User: How can a nanobody grip a surface where greasy side chains sit among charged ones? My target is a DUF4136 domain-containing protein from Maricaulis, possibly just one domain of it.

Target: MCCLAPPVEARDDSSFRADYRSEAGGSIEIGLIGFSDLVRSKATSLGEAELARLSGYLRDDLERALIDANWHGVAARETVLTVTILDVVPNRPTMQQIQDMAGAHYTSHADGGAALSAVLRDADGTLIATFNYVWFNPDSGAGDGYGVWTDTRQAFDQFAGALASSLGVAPMPRS

Starting nanobody: DVQLQASGGGSVQAGGSLRLSCVASQNILSISVVGWYRQVPGSQRERVALIALDLTAYAGSVEGRFTISRDNAKNSIYLQMNNLKPEDSAVYYCRALFGKSYWGQGTQVTVSS

Co-folded model of the target and the binder:
């Protein structure tokens, strides 16, 4: 029934950086998906439920990408990926923003996107890798198909794909 | 409503430098995603440089030559462009993304060989 999504590739107008200190091996568990102080300060305006929704979207994308790249499950060496959502911008006002701003319309829209960082550590807490990603749509256009987080979810999907792809080309550790 | 005023464009010989400035009418830049974009007629707008929180990103073609900076006290964004090449010729636009995109009017940069 369900078709596999095609591999996600980084956009030309995005930036993905990975810095490996050692070889990524074994399974990867997705740990905390947290938020920067900036995003937490926005939470009053965006709505607290939106933060939970965003972390769920990102977790789902990362899980899918790691499964597709065969980096899931338990192995001889368990590692933990922690992620920080540095910034997000919605394409449309959230329900909270509509309720707070008299005259706001649900069809209003803006360019969206995300900035993300992540850290991969082994079970002892030793750093394996760091990751950074940023993409904000320069021209989302006016369109009926855009939801609140359309560009942000695209950024999440691209980040997850780029991160998983980087694991396959990580440098060999020093022995 | 936020207004962005871009300046600093002009003509320069290859290898030269220019500094673009963009002043915001309101004090929103510290919480905005800010950046510089460029467009050549007939092409899509290209991201040149961006700041999101403490993360900076550059187009590969300008990395090492261009530097984006933000001065929150002056409500300003800058793009220092060094070692300019003819392929850097374009209209440059500053952007502040705070709820929505605010764009400057653009400033022409022309680099002669």
């Amino acid at each position: 029934m369900c078709c596999l999504a095609p591999p996600v590739e980084a956009r030309d107008d995005s930036s993905f950086r990975a810095d490996y200190r050692s070889e990524a091996g074994g399974s990867i568990e997705i740990g905390l998906i947290g938020f920067s102080d900036l995003v937490r300060s926005k939470a009053t305006s965006l709505g607290e439920a939106e933060l939970a929704r965003l972390s769920g979207y990102l977790r789902d994308d990362l899980e899918r990408a790691l499964i597709d790249a065969n980096w899931h499950g338990v192995a001889a060496r368990e590692t933990v990926l922690t992620v920080t959502i540095l910034d997000v911008v919605p394409n449309r006002p959230t329900m909270q923003q509509i309720q707070d701003m008299a005259g706001a319309h649900y069809t209003s829209h803006a360019d969206g996107g995300a900035a993300l960082s992540a850290v991969l550590r082994d079970a002892d807490g030793t750093l394996i890798a760091t990751f950074n990603y940023v993409w904000f749509n320069p021209d989302s256009g006016a369109g009926d198909g855009y939801g609140v987080w359309t560009d942000t979810r695209q950024a999440f999907d691209q980040f997850a794909g780029a991160l998983a792809s980087s694991l396959g080309v990580a440098p060999m550790p020093r022995s | 409503d936020v207004q962005l005023q871009a300046s600093g464009g002009g003509s320069v010989q290859a290898g030269g430098s220019l500094r673009l400035s963009c002043v915001a009418s309101q004090n929103i830049l510290s919480i905005s995603v800010v950046g510089w974009y460029r467009q050549v007629p007939g092409s899509q707008r290209e991201r040149v440089a961006l700041i999101a929180l403490d993360l900076t990103a550059y187009a590969g073609s300008v990395e090492g030559r261009f530097t984006i900076s933000r001065d929150n006290a002056k409500n300003s964004i800058y793009l220092q462009m060094n070692n300019l090449k003819p392929e850097d010729s374009a209209v440059y636009y500053c952007r502040a993304l705070f709820g929505k995109s605010y764009w400057g009017q653009g400033t022409q940069v022309t680099v002669s060989s």

Reply: It has to cover nonpolar patches without leaving charges buried and unpaired. Here the target presents Leu86, Val134 and Phe136 on strands, Leu38 on a helix, and Asp13 and Asp111 on loops. Every structure and binding outcome here is computed, and none is measured. Numbering runs sequentially along each chain, without an antibody scheme. Each candidate is compared with the parent, the best design so far.

User: Binder Val33, in CDR1, rests against target Phe136. Will the target be bound less tightly after V33Y?

Reply: Yes, far less tightly, by prediction. No reliable pose emerges, so I can only infer that tyrosine is too large for the space beside that ring.

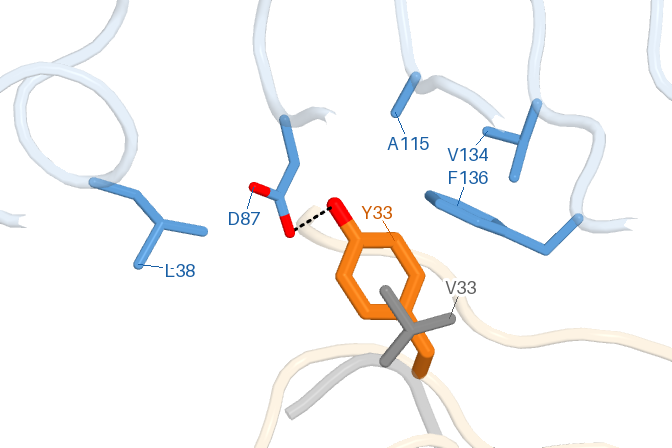
V33Y near target Leu38, Val134 and Phe136, with the old side chain gray, the new one orange and target residues blue. The close-ups each come from a single predicted structure, whose polar contacts are dashed; the discussion ignores those that don't recur across predictions.

User: In CDR3, Arg95 forms a salt bridge with target Asp111 and a hydrogen bond to the backbone of target Asn137. Summarise the binding consequence of R95L.

Reply: Greatly reduced predicted binding, with no dependable placement on the target. Leucine can make neither polar interaction, which probably explains the loss.

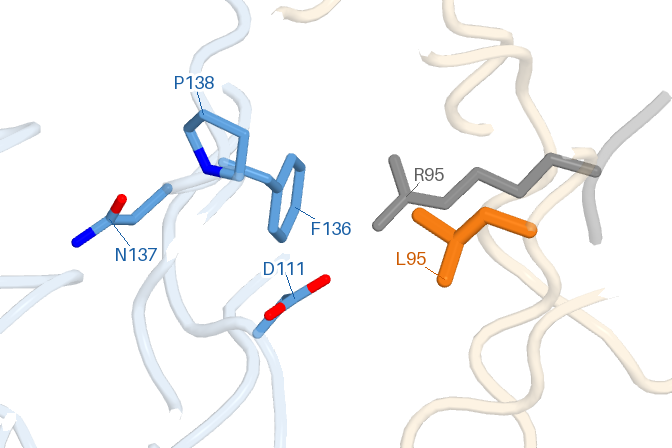
R95L beside target Asp111, Asn137 and Pro138.

User: Leu55 in CDR2 touches target Leu86, Asn132 and Val134, while Ser101 in CDR3 hydrogen-bonds to target Asp111. Should I expect L55E with S101L to boost binding?

Reply: No, expect a steep decline. The binding geometry becomes uncertain. One mutation brings charge to a greasy patch and the other removes a hydrogen-bonding group, so either could be responsible.

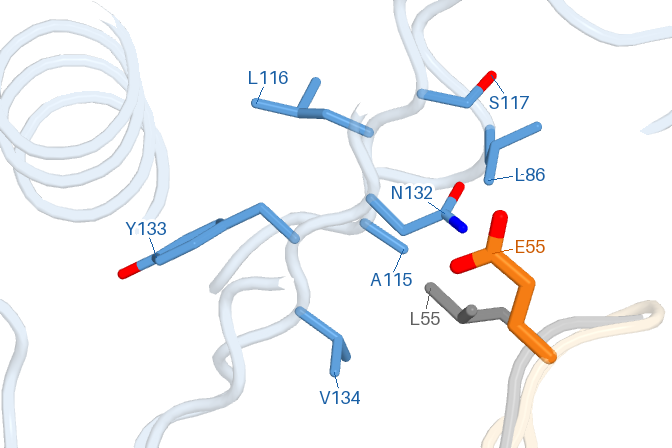
L55E laid onto the parent's pose, near target Leu86, Asn132 and Val134.

User: Leu50 in CDR2 also touches target Val134. Will binding be weaker if L55E is paired with L50M instead?

Reply: Yes, it is predicted to be much weaker, again without a trustworthy pose. The shared glutamate is the natural suspect, though this pair cannot clear methionine.

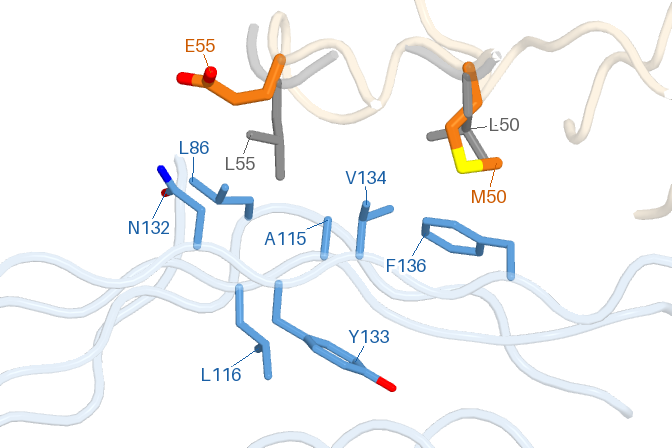
L55E and L50M laid onto the parent's pose, near target Leu86, Val134 and Phe136.

User: Leu97 in CDR3 lies against target Val89, Phe136 and Asp111, the partner of binder Ser101. What follows from L97F with S101R?

Reply: Sharply reduced binding in the prediction, and no settled complex. Arginine might seem suited to an aspartate, but both replacements are larger and could crowd this spot.

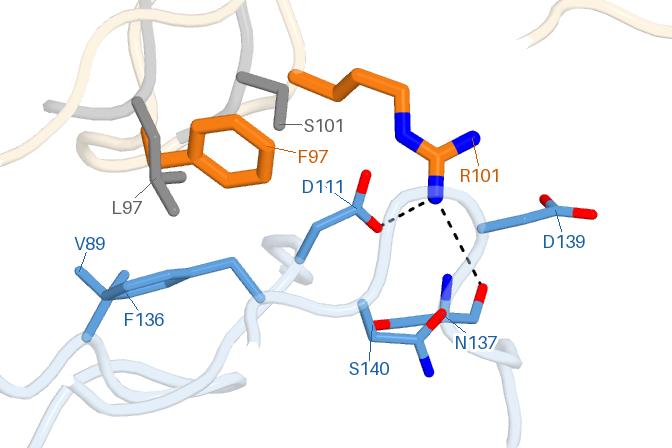
L97F and S101R beside target Val89, Asp111 and Phe136.

User: Should I expect a boost from L97F alone, leaving the serine in place?

Reply: No, expect a large decline, with the pose still unresolved. Phenylalanine is enough to do the damage, perhaps because its rigid ring cannot fit where leucine does.

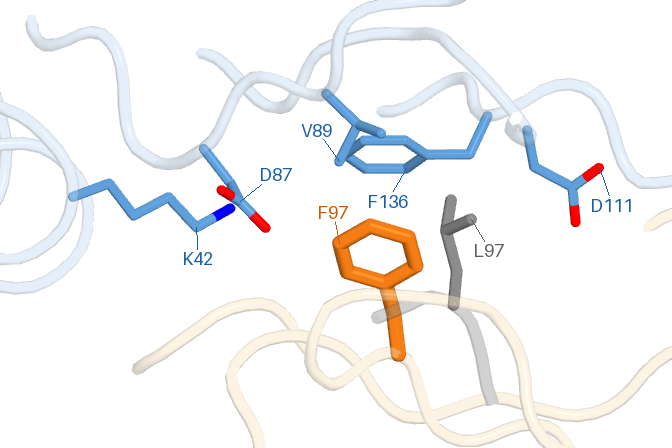
L97F among target Val89, Asp111 and Phe136.

User: Back at binder Leu50, against target Val134, will the target be held less tightly after L50I?

Reply: No, more tightly, as modelled, and this candidate becomes the parent. Isoleucine touches the same valine, so the contacts do not explain the gain. Its branching closer to the backbone may suit the local strand.

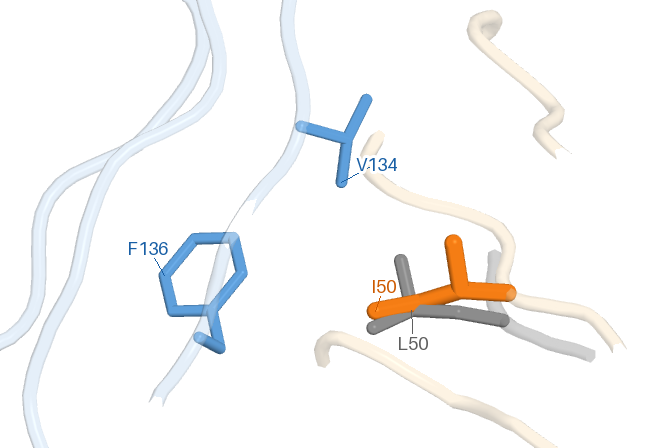
L50I next to target Val134 and Phe136.

User: In CDR2, Ala52 grazes target Ala115, Val134 and Phe136, and Leu53 meets target Leu38 and Leu86. Summarise the effect of A52M with L53R.

Reply: Much weaker computed binding, with no convincing arrangement of the two proteins. Methionine may overfill a small space, or arginine may sit poorly between leucines. The two effects cannot be separated.

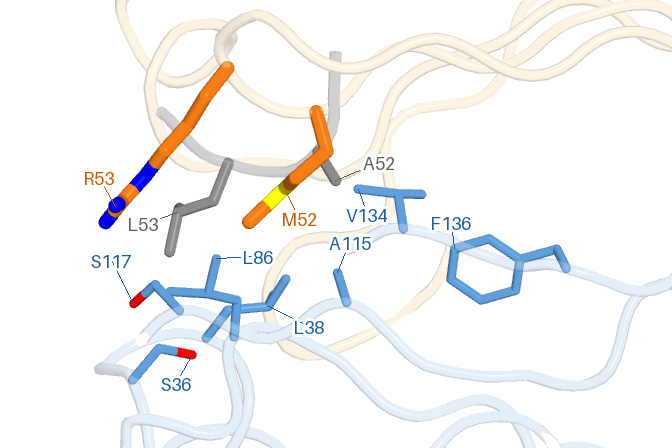
A52M and L53R near target Leu38, Leu86, Val134 and Phe136.

User: Ala57 in CDR2 contacts target Val134. Should I expect A57T to improve binding?

Reply: No, expect a large drop. Threonine keeps that contact and both touches and hydrogen-bonds to target Ser15, which binder Arg47 now reaches too. These additions do not account for the loss, although the position may simply favor a small residue.

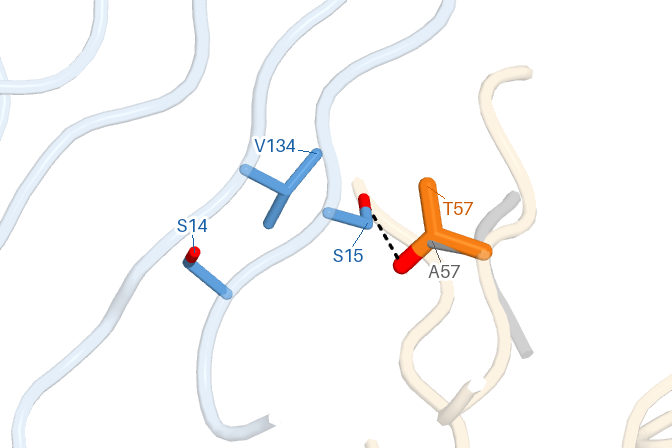
A57T beside target Ser14, Ser15 and Val134.

User: Gly99 in CDR3 only brushes target Val89 and Ala110. Will G99W loosen binding?

Reply: No, predicted binding tightens, and G99W joins L50I in the parent. Tryptophan lies against target Lys42, Ser45, Leu46 and Gln97, and covering this helical surface probably drives the gain.

The pose also shifts. Binder Tyr37 and Arg47 gain hydrogen bonds to the backbones of target Pro138 and Phe136, respectively. Meanwhile binder Ile50 leaves target Val134, binder Leu97 leaves target Phe136, and binder Glu63 loses its salt bridge to target Arg17.

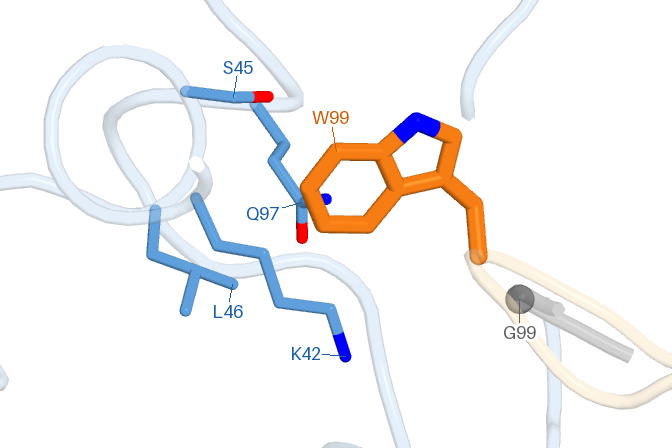
G99W with target Lys42, Ser45, Leu46 and Gln97.

User: In this parent, binder Arg95 still pairs with target Asp111. What is the consequence of R95F?

Reply: Reduced predicted binding. Phenylalanine finds no lasting partner, and binder Tyr37 loses its hydrogen bond while binder Phe98 leaves target Lys42. Contacts gained elsewhere, including the restored salt bridge from binder Glu63, apparently cannot replace the positive charge here.

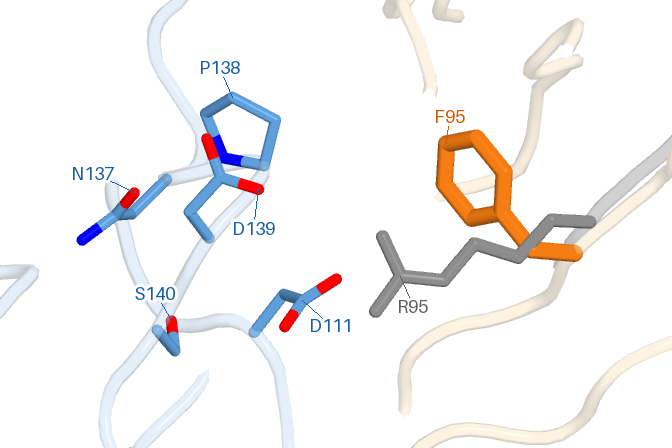
R95F near target Asp111, Pro138 and Asp139.

User: Ile31 in CDR1 leans on target Leu38. Is I31Y likely to boost binding?

Reply: No, expect a decline. Tyrosine touches the same leucine, but binder Trp99 trades target Ser45 for Met101, and binder Tyr37 loses its hydrogen bond. The larger ring may nudge the interface out of its better fit.

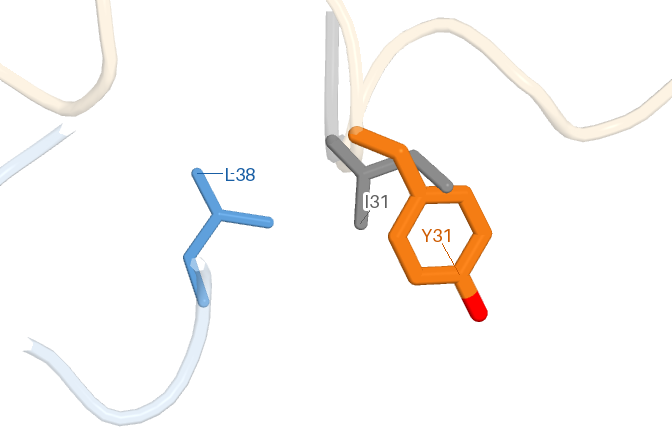
I31Y against target Leu38.

User: Binder Leu53 sits against target Leu38 and Leu86. Will the target be bound less tightly after L53G?

Reply: No, about equally tightly in the prediction, so the parent keeps leucine. Glycine only skims target Leu38 and Asp87, and the nanobody shifts. Its Ile50 regains target Val134, its Arg47 moves from target Phe136 and Pro138 to Ser14 and Ser15, and its Tyr37 loses the backbone bond. The new contacts may offset the missing ones.

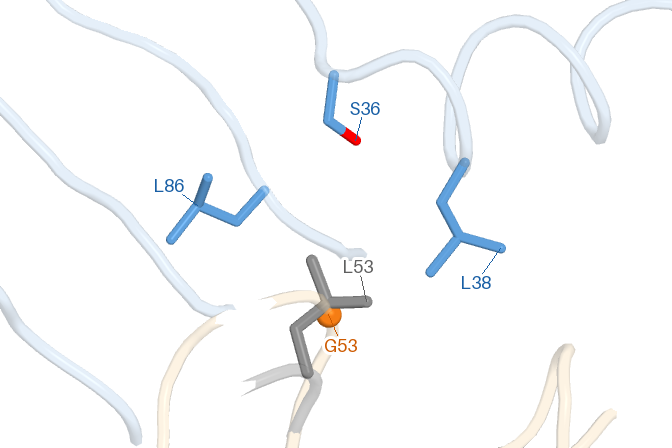
L53G near target Ser36, Leu38 and Leu86.

User: Binder Leu55 still covers target Leu86, Asn132 and Val134. Summarise the consequence of L55E on its own.

Reply: Strongly reduced modelled binding. Glutamate stays against target Asn132 and Val134 but loses Leu86. Binder Ala52 gains contact with target Phe136, while the hydrogen bond from binder Tyr37 disappears. The likely cost is stripping water from a carboxylate with no positive partner, which also fits both earlier pairs containing L55E.

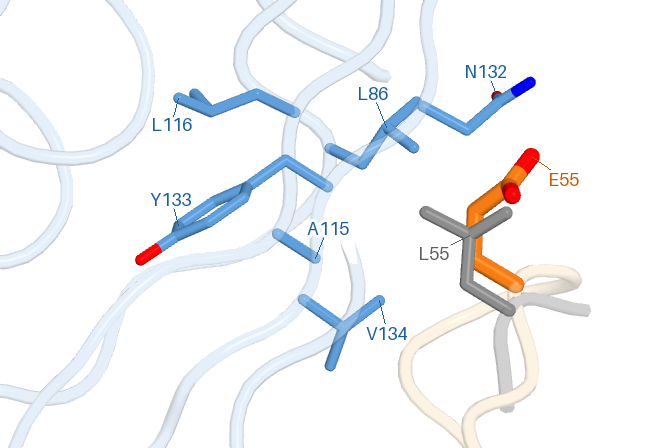
L55E beside target Leu86, Asn132 and Val134.

User: Binder Arg95 forms its salt bridge with target Asp111, and binder Leu97 touches target Val89 and Asp111. Should I expect R95K with L97K to boost binding?

Reply: Yes, a boost is predicted, and both mutations enter the parent. Each lysine forms a salt bridge with target Asp111, and binder Lys97 still rests on target Val89. Binder Ser101 regains its hydrogen bond to the aspartate, and binder Ala52 settles against target Phe136. Lysine's flexible chain plausibly preserves leucine's packing while adding charge, but neither mutation can take the credit alone.

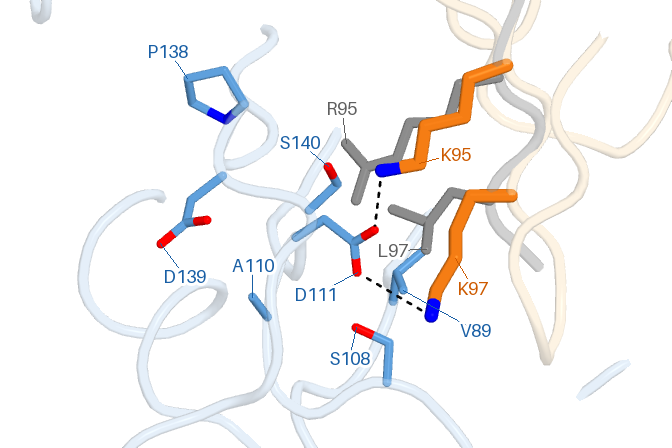
R95K and L97K around target Val89, Asp111 and Asp139.

User: Binder Leu53 and Leu55 together cover target Leu38, Leu86, Asn132 and Val134. Will L53N with L55M weaken the hold?

Reply: Yes, the computed hold is far weaker. Both replacements keep those neighbors, and asparagine adds a hydrogen bond to the backbone of target Leu86. Elsewhere, binder Tyr37 loses its bond and binder Phe98 leaves target Lys42. Added polarity or a poorer fit on this greasy patch may be responsible, but the contacts do not settle which.

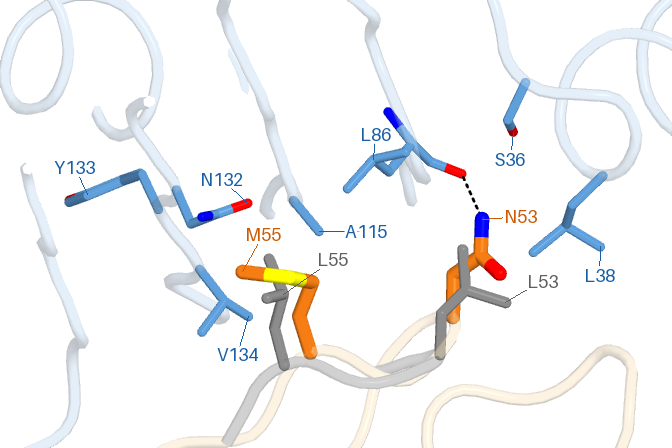
L53N and L55M near target Leu38, Leu86, Asn132 and Val134.

User: Binder Ala57 now nestles against target Ser14 and Ser15. Summarise what A57R does to binding.

Reply: Greatly reduced predicted binding, with no credible docking. Together with the threonine result, this suggests there is little room for more than alanine.

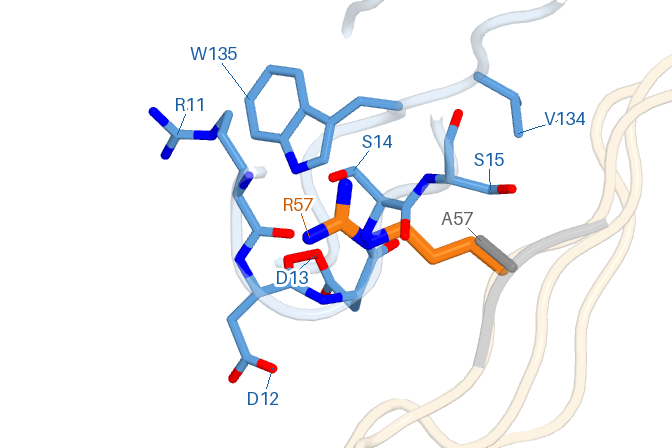
A57R laid onto the parent's pose, near target Asp13, Ser14, Ser15 and Val134.

User: Which design comes out best overall?

Reply: The one carrying L50I, R95K, L97K and G99W. It is predicted to bind far better than the starting nanobody, and its interface is modelled with confidence.

Final nanobody: DVQLQASGGGSVQAGGSLRLSCVASQNILSISVVGWYRQVPGSQRERVAIIALDLTAYAGSVEGRFTISRDNAKNSIYLQMNNLKPEDSAVYYCKAKFWKSYWGQGTQVTVSS

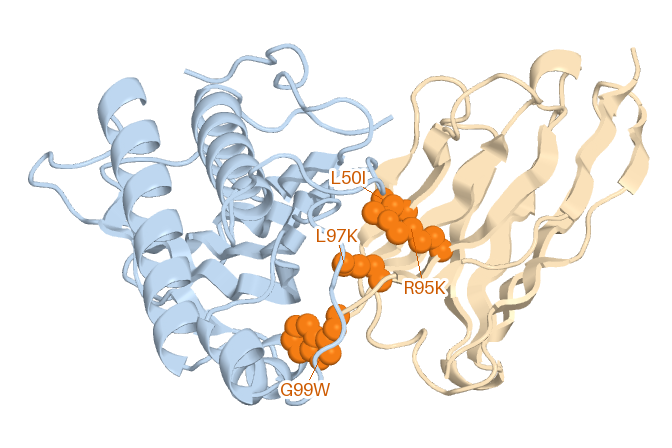
The final complex, with the target pale blue, the binder pale orange and side chains that differ from the start as orange spheres.

User: What does this target want from a binder?

Reply: The predictions favor positive charge around target Asp111, supplied by binder Lys95 and Lys97 and supported by a hydrogen bond from Ser101. They also favor a broad aromatic at binder position 99, where tryptophan covers target Lys42, Ser45, Leu46 and Gln97.

On the target's strands, they favor compact nonpolar side chains. Binder Leu55 covers target Leu86 and Val134, while binder Val33, Ile50 and Ala52 gather around target Phe136. Framework residues Tyr37 and Arg47 add hydrogen bonds to the target's backbone, and the arginine also pairs with target Asp13. Binder position 53 can do without its leucine side chain, though both pairs that put a polar residue there fare badly.

On the binder, the predictions argue against aromatic rings at 31, 33 and 97, nonpolar residues at 95, glutamate at 55, and enlarging Ala57. An extra hydrogen bond alone is no assurance of better predicted binding.